# A two-helix minibinder against ribosomal protein L7A

The binder covered an acidic loop, the helix following it and a neighbouring strand on large subunit ribosomal protein L7A from Bacillota. All structures and binding outcomes described here were computed rather than measured.

Target sequence: MELEKYKKLNRLIIGKKQTERSLQKNEVECIYIAKDADEDVVVDIIRVGNEKNIEIIYVENMKKLGEICNIDVNAAVAAVIK

Starting binder, 67 residues: HRLSPGEKARRTREIRARYSEILRSYLEGSLRILEEGNKSAERVAREIAIFLRIFLRALGRQLRRVQ

Structure prediction before any mutation:
């Protein structure tokens, strides 16, 4: 729900590859990481986000992150872009 | 299918080197954030703890894959 507003504005991206691409372009304002995501999926995104001083918000689990993104599936990582 | 002992050692060294760089880079970023003063030290410490748990699990998973 919280991220639905960004989804409506086309400012929400979901998934590892899309997030990594947006990070390379310096388009990311904030990163959401599920605490129960497969760790090797998210560890480098967390490092890069921290290196770039991008806000990282941890969500309890992938089910919750999917819910706040208003999608039918679990999500490990999502990002809000500029 | 099976890695030789020499191949296992080489892969283990590669994993350790990669993850050492990830850890070094993360901690340097955290120190920079503390010096900038934009986040409280308490918040930075909690974020480091979360990262370290994820980091150690990721490293352990990679090392087990070599076995």
């Amino acid at each position: 729900m919280e991220l639905e507003k960004y989804k409506k504005l086309n400012r929400l991206i979901i998934g590892k590859k899309q997030t990594e691409r947006s990070l390379q372009k310096n388009e990311v304002e904030c990163i959401y990481i599920a605490k129960d995501a497969d760790e090797d999926v998210v560890v480098d995104i967390i490092r890069v986000g921290n290196e770039k001083n991008i806000e990282i918000i941890y969500v309890e689990n992938m089910k919750k992150l999917g819910e706040i993104c208003n999608i039918d599936v679990n999500a490990a990582v999502a990002a809000v872009i500029k | 299918h099976r890695l030789s002992p020499g191949e296992k050692a080489r892969r283990t060294r590669e994993i350790r080197a990669r993850y050492s760089e990830i850890l070094r880079s993360y901690l340097e970023g955290s120190l920079r954030i503390l010096e900038e003063g934009n986040k409280s030290a308490e918040r930075v410490a909690r974020e480091i703890a979360i990262f370290l748990r994820i980091f150690l699990r990721a490293l352990g998973r990679q090392l087990r894959r070599v076995q």

On the target, acidic Asp38, Glu39 and Asp40 led into nonpolar Val43 and Ile46, followed by polar Arg47, Asn50 and Glu51. The binder's first helix lay mainly along the polar stretch, while its second crossed the nonpolar patch toward the acids. Each design was compared with the parent, the best binder up to that point. Substituted residues always belong to the binder.

## Design 1: Ile33→Leu and Ala58→His

Ile33 had rested against target Asn53, and Ala58 against target Glu39, Asp40 and Val43. With both substitutions, the binder's predicted hold loosened sharply, and the parent was kept. No reliable binding arrangement emerged. Histidine may have been too bulky for alanine's close quarters, although neither substitution was tested alone.

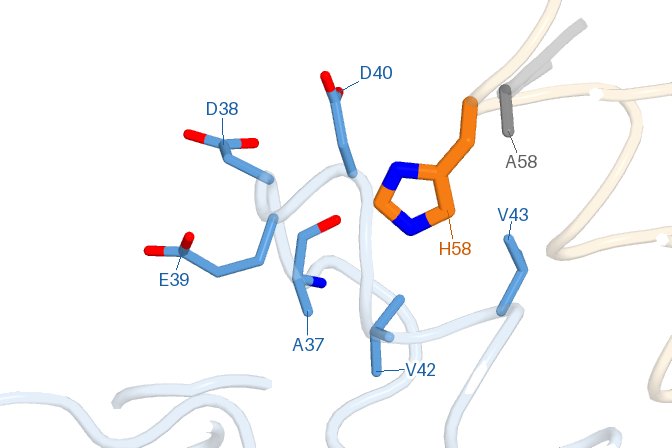
Ala58→His beside target Ala37 to Asp40, Val42 and Val43, with the old side chain gray, the new one orange and target residues blue. Throughout, dashed lines are the polar contacts of just the one model drawn; the text follows the consensus of the predictions, so the two can differ.

## Design 2: Arg65→Gln

Arg65 had formed a salt bridge with target Asp40. The predicted effect on binding was about neutral, so the parent stayed. Uncharged Gln65 found no lasting partner, and binder Ser25 lost its hydrogen bond to target Arg47. The salt bridge seemed dispensable, perhaps because water competes well for exposed charges.

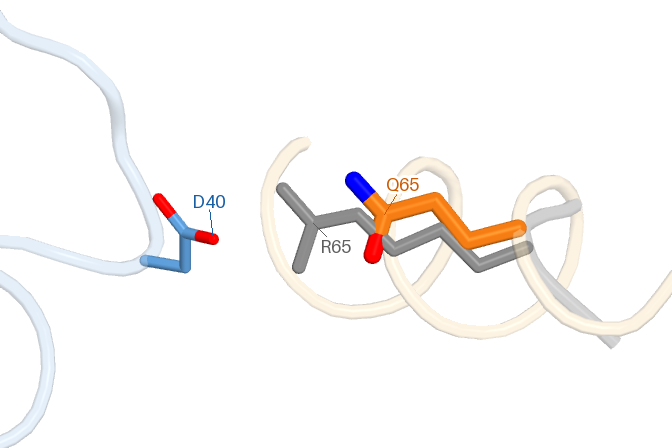
Arg65→Gln near target Asp40.

## Design 3: Arg65→Lys

The arginine paired with target Asp40 was next replaced by lysine. The computed verdict was little change, and the parent remained. Lys65 preserved both the positive charge and the salt bridge. Since glutamine had fared similarly, this position appeared to contribute little.

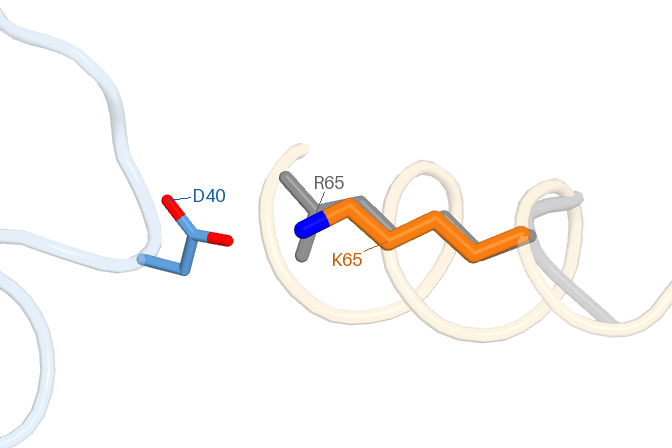
Arg65→Lys near target Asp40.

## Design 4: Gly29→Met and Arg61→Lys

Gly29 had only grazed target Asn50, while Arg61 formed salt bridges with target Asp38, Glu39 and Asp40. The modelled interaction suffered badly, and the pair was discarded. The variant could not be placed confidently on the target. Methionine may have crowded the facing helix, or lysine may have reproduced arginine's contacts poorly; the two effects could not be separated.

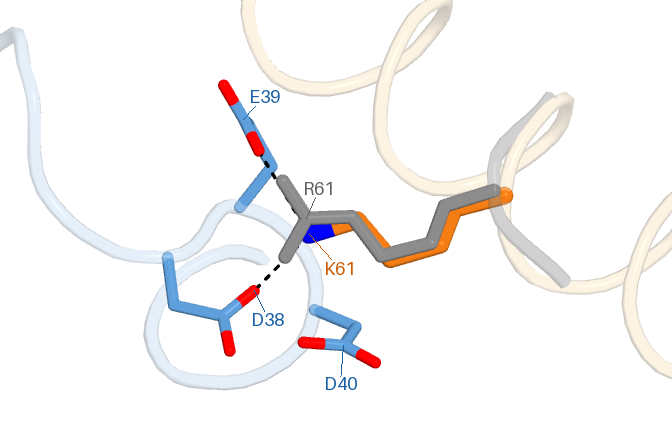
Arg61→Lys near target Asp38, Glu39 and Asp40.

## Design 5: Ser25→Leu

Ser25 had lain against target Arg47 and hydrogen-bonded to it. Leucine was predicted to favor complex formation, and this design became the parent. Leu25 packed against Arg47 without the hydrogen bond, while binder Tyr26 lost contact with target Ile46. Leucine probably covered the nonpolar stem of the arginine better, and it also suits a helix better than serine does.

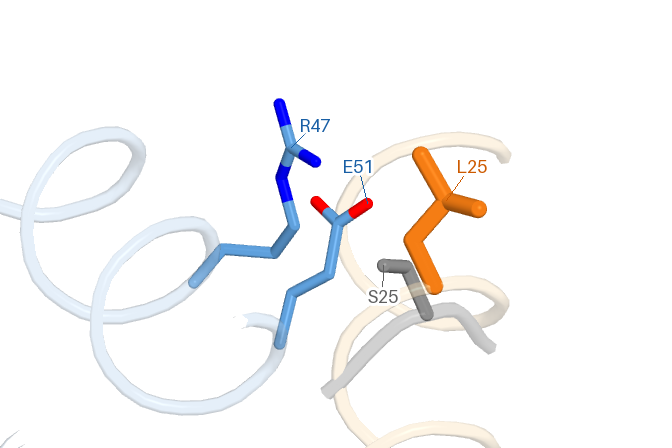
Ser25→Leu near target Arg47 and Glu51.

## Design 6: Gly29→Ala

Gly29 had made only glancing contact with target Asn50. With alanine, the predicted hold was essentially unchanged, and glycine stayed. The new methyl group reached target Asn50 and Glu51, suggesting room for a small side chain but little reward for a methyl alone.

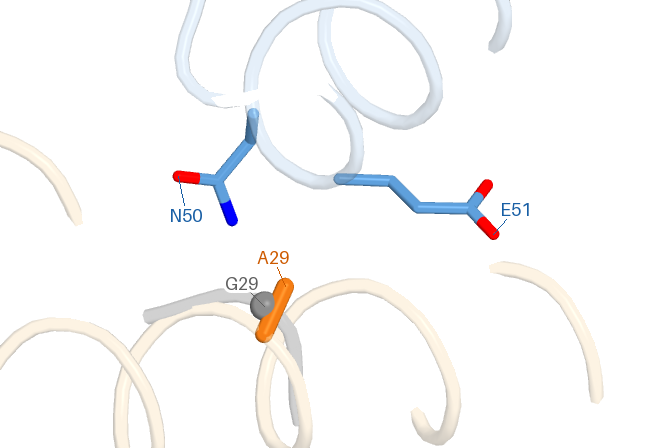
Gly29→Ala near target Asn50 and Glu51.

## Design 7: Tyr26→Lys

Tyr26 had packed against target Arg47 and Asn50, with a backbone hydrogen bond to the latter. The computed effect was strongly unfavorable for binding, so tyrosine was retained. No dependable model of the complex resulted. Lysine probably could not replace the ring's broad packing surface, and its charge may have been repelled by Arg47.

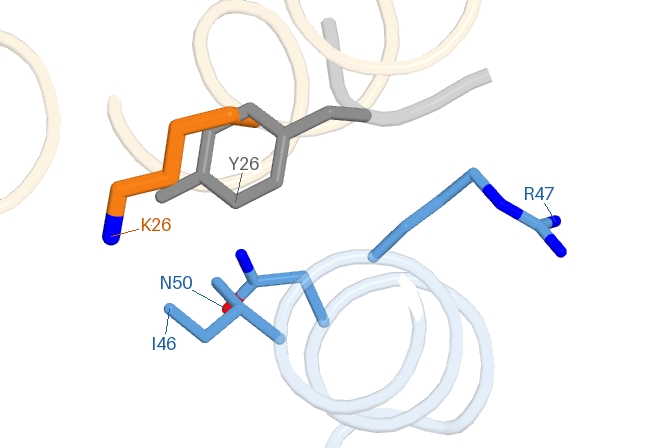
Tyr26→Lys near target Ile46, Arg47 and Asn50.

## Design 8: Glu36→Tyr

Glu36 had hydrogen-bonded to target Asn53. The predicted verdict was roughly neutral, leaving the parent in place. Tyr36 made no persistent contact with the target, which suggested that this peripheral hydrogen bond mattered little.

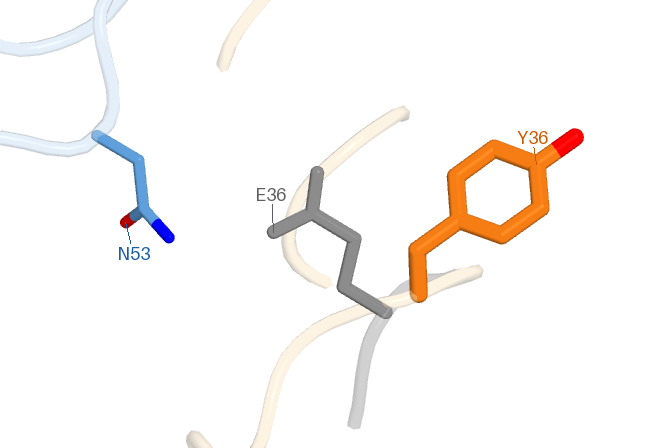
Glu36→Tyr near target Asn53.

## Design 9: Arg61→His

In the current parent, Arg61 formed a salt bridge with target Glu39. The modelled interaction benefited from histidine, which was carried forward.

His61 merely brushed target Asp38, and binder Ile54 and Arg57 also lost their contacts with Glu39, including the Arg57 salt bridge. Meanwhile, binder Tyr19 gained packing against target Asp40, Tyr26 against target Ile46, and Ile50 against target Lys35. The shorter, largely neutral side chain may have let the helices settle into a better fit.

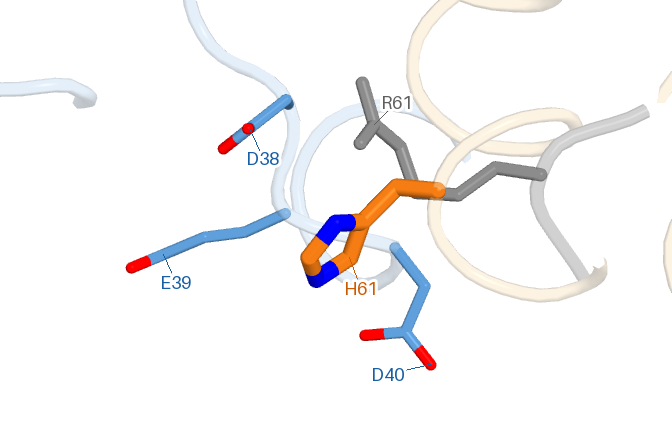
Arg61→His near target Asp38, Glu39 and Asp40.

## Design 10: Ile33→Gln

Binder Ile33 now lay only just within reach of target Asn50. Glutamine was predicted to leave complex formation largely unaffected and was not adopted. Gln33 hydrogen-bonded to the backbone of Asn50 and packed against target Asn53. At this edge, the new bond may only have replaced one with water.

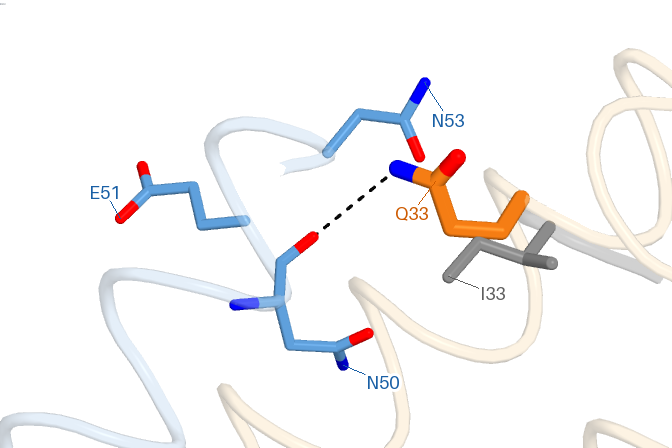
Ile33→Gln near target Asn50, Glu51 and Asn53.

## Design 11: Leu25→Ser and Gly29→Ala

Leu25 had packed against target Arg47, and Gly29 had skimmed target Asn50. With this pair, the predicted hold loosened greatly, and the parent stood.

Ser25 again touched and hydrogen-bonded to Arg47, while Ala29 met target Asn50 and Glu51. Binder Ile54, Arg57 and Ala58 gained packing against target Glu39, but Tyr19 left target Asp40, and Ile50 and Ile54 left target Lys35. Designs 5 and 6 pointed to serine as the likelier cause, although both used earlier parents.

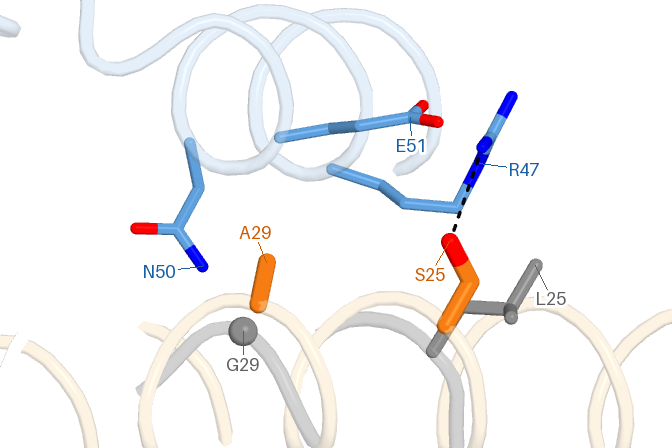
Leu25→Ser and Gly29→Ala near target Arg47, Asn50 and Glu51.

## Design 12: Leu25→Arg and Gly29→Thr

The same positions were changed again, with Leu25 against target Arg47 and Gly29 at the fringe of target Asn50. The computed effect was favorable for binding, making this the new parent.

Arg25 kept the packing against Arg47 and formed a salt bridge with target Glu51, while Thr29 packed against Asn50 and Glu51. Elsewhere, binder Ala58 gained contact with target Glu39, Tyr26 lost its backbone hydrogen bond to Asn50, and Ile54 left target Tyr58. The added pairing and packing plausibly outweighed repulsion between the neighbouring arginines, but neither substitution could be credited individually.

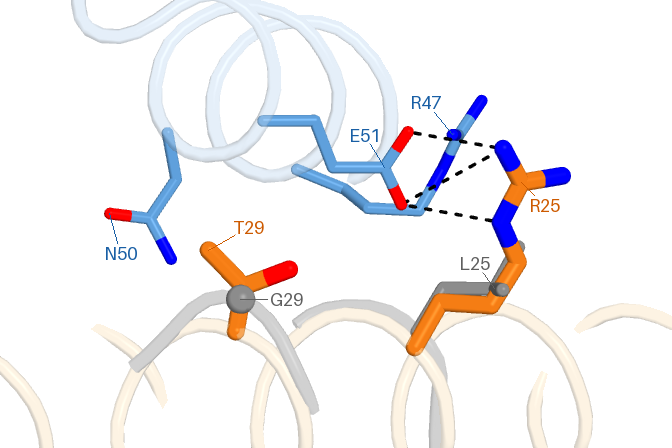
Leu25→Arg and Gly29→Thr near target Arg47, Asn50 and Glu51.

## Design 13: Arg18→Asn and Ile54→Trp

Arg18 had formed a salt bridge with target Asp40, and Ile54 had nestled against target Lys35 and Ile46. The predicted verdict was a large loss, and both substitutions were dropped. The complex had no well-defined arrangement. Tryptophan may have overfilled the isoleucine's space, the missing charge may have mattered, or both.

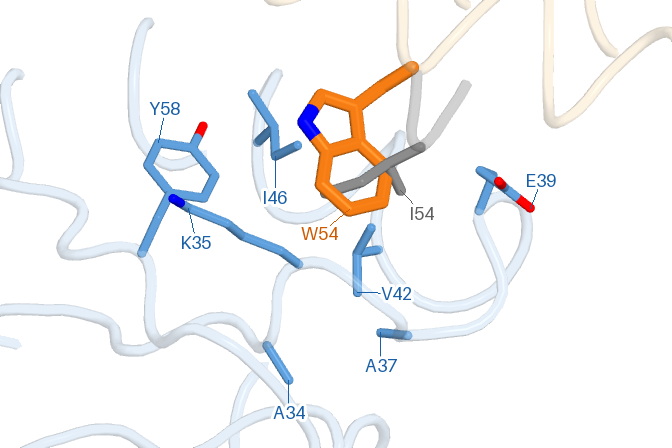
Ile54→Trp among target Ala34, Lys35, Ala37, Glu39, Val42, Ile46 and Tyr58.

## Design 14: Ala58→Pro

Ala58 had sat against target Glu39. The modelled interaction suffered severely, so alanine remained. The binder's placement became uncertain. Proline cannot donate a backbone hydrogen bond and probably distorted the second helix where it met the target.

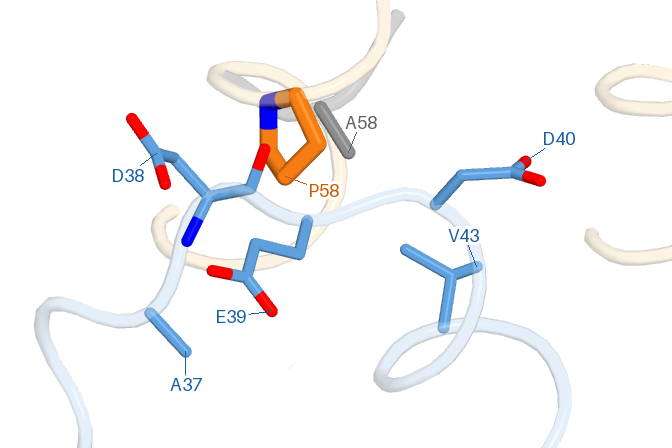
Ala58→Pro, laid onto the parent's pose, near target Ala37 to Asp40 and Val43.

## Design 15: Phe55→Met

Phe55 had packed against target Val43. Methionine was predicted to disfavor complex formation strongly, and the parent was kept. Met55 scarcely reached Val43, and binder Tyr26 lost its packing against target Arg47. Although also nonpolar, the slimmer, more flexible side chain apparently could not cover the valine as the ring had.

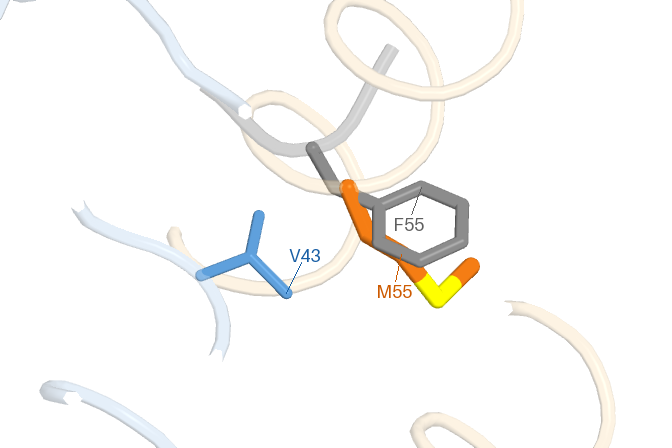
Phe55→Met near target Val43.

## Design 16: Arg18→Lys and Arg25→Ser

Arg18 had paired with target Asp40, while Arg25 lay along target Arg47 and paired with target Glu51. With both replaced, the predicted hold loosened markedly, and the parent was retained.

Lys18 made no stable contact. Ser25 touched and hydrogen-bonded to Arg47 but lost the bridge to Glu51. This fitted serine's earlier showing, though the lost Asp40 pairing could also have contributed.

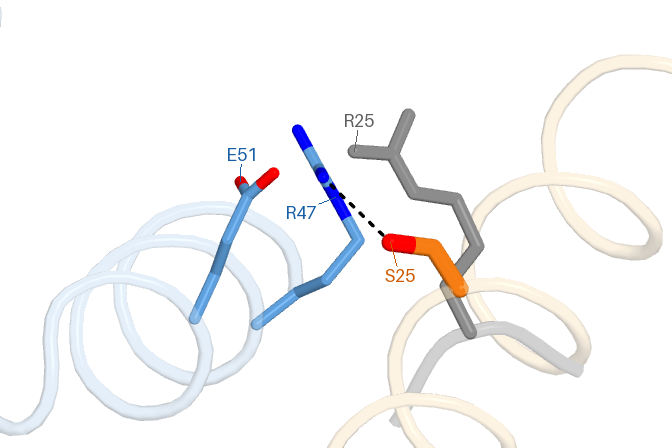
Arg25→Ser near target Arg47 and Glu51.

## The best design

Design 12 was the best overall, carrying Ser25→Arg, Gly29→Thr and Arg61→His relative to the start. Its predicted binding was far better than the starting binder's, and its interface was modelled with confidence.

Final binder: HRLSPGEKARRTREIRARYSEILRRYLETSLRILEEGNKSAERVAREIAIFLRIFLRALGHQLRRVQ

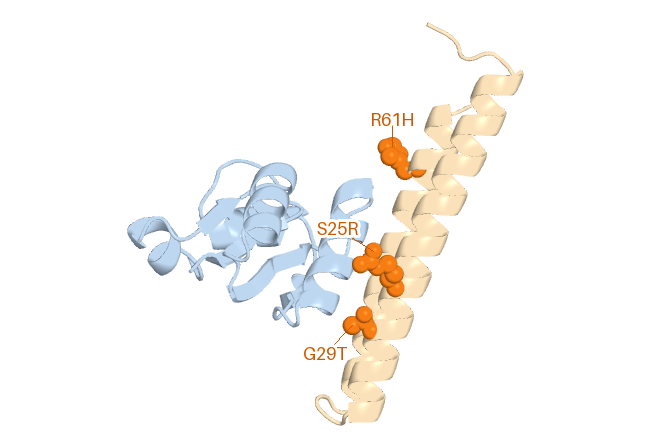
The whole final complex, with the target pale blue, the binder pale orange and side chains that differ from the start as orange spheres.

## What the predictions favored

The predictions favored broad nonpolar side chains over target Val43 and Ile46, supplied by binder Phe51, Phe55 and Ile54, with Tyr26 spanning target Ile46, Arg47 and Asn50. Replacing the rings at 26 or 55 with flexible chains was costly. Binder Ile22, Ser30 and Ile50 extended the interface but, like Phe51, were never varied.

Along target Arg47, binder position 25 did better with a longer side chain: leucine, or arginine reaching target Glu51 when accompanied by Thr29. Position 29 tolerated small side chains against target Asn50 and Glu51.

Near the target's acidic loop, fit seemed to matter more than total positive charge. Histidine was preferred to arginine at binder position 61, and the salt bridge from 65 was expendable, as was the peripheral hydrogen bond from 36. Binder Arg18, paired with target Asp40, appeared worth keeping, though it was never changed alone.

The predictions argued against proline at binder position 58 and a return to serine at 25. They also cautioned against bulky residues at 29, 54 and 58, although that evidence came only from paired substitutions.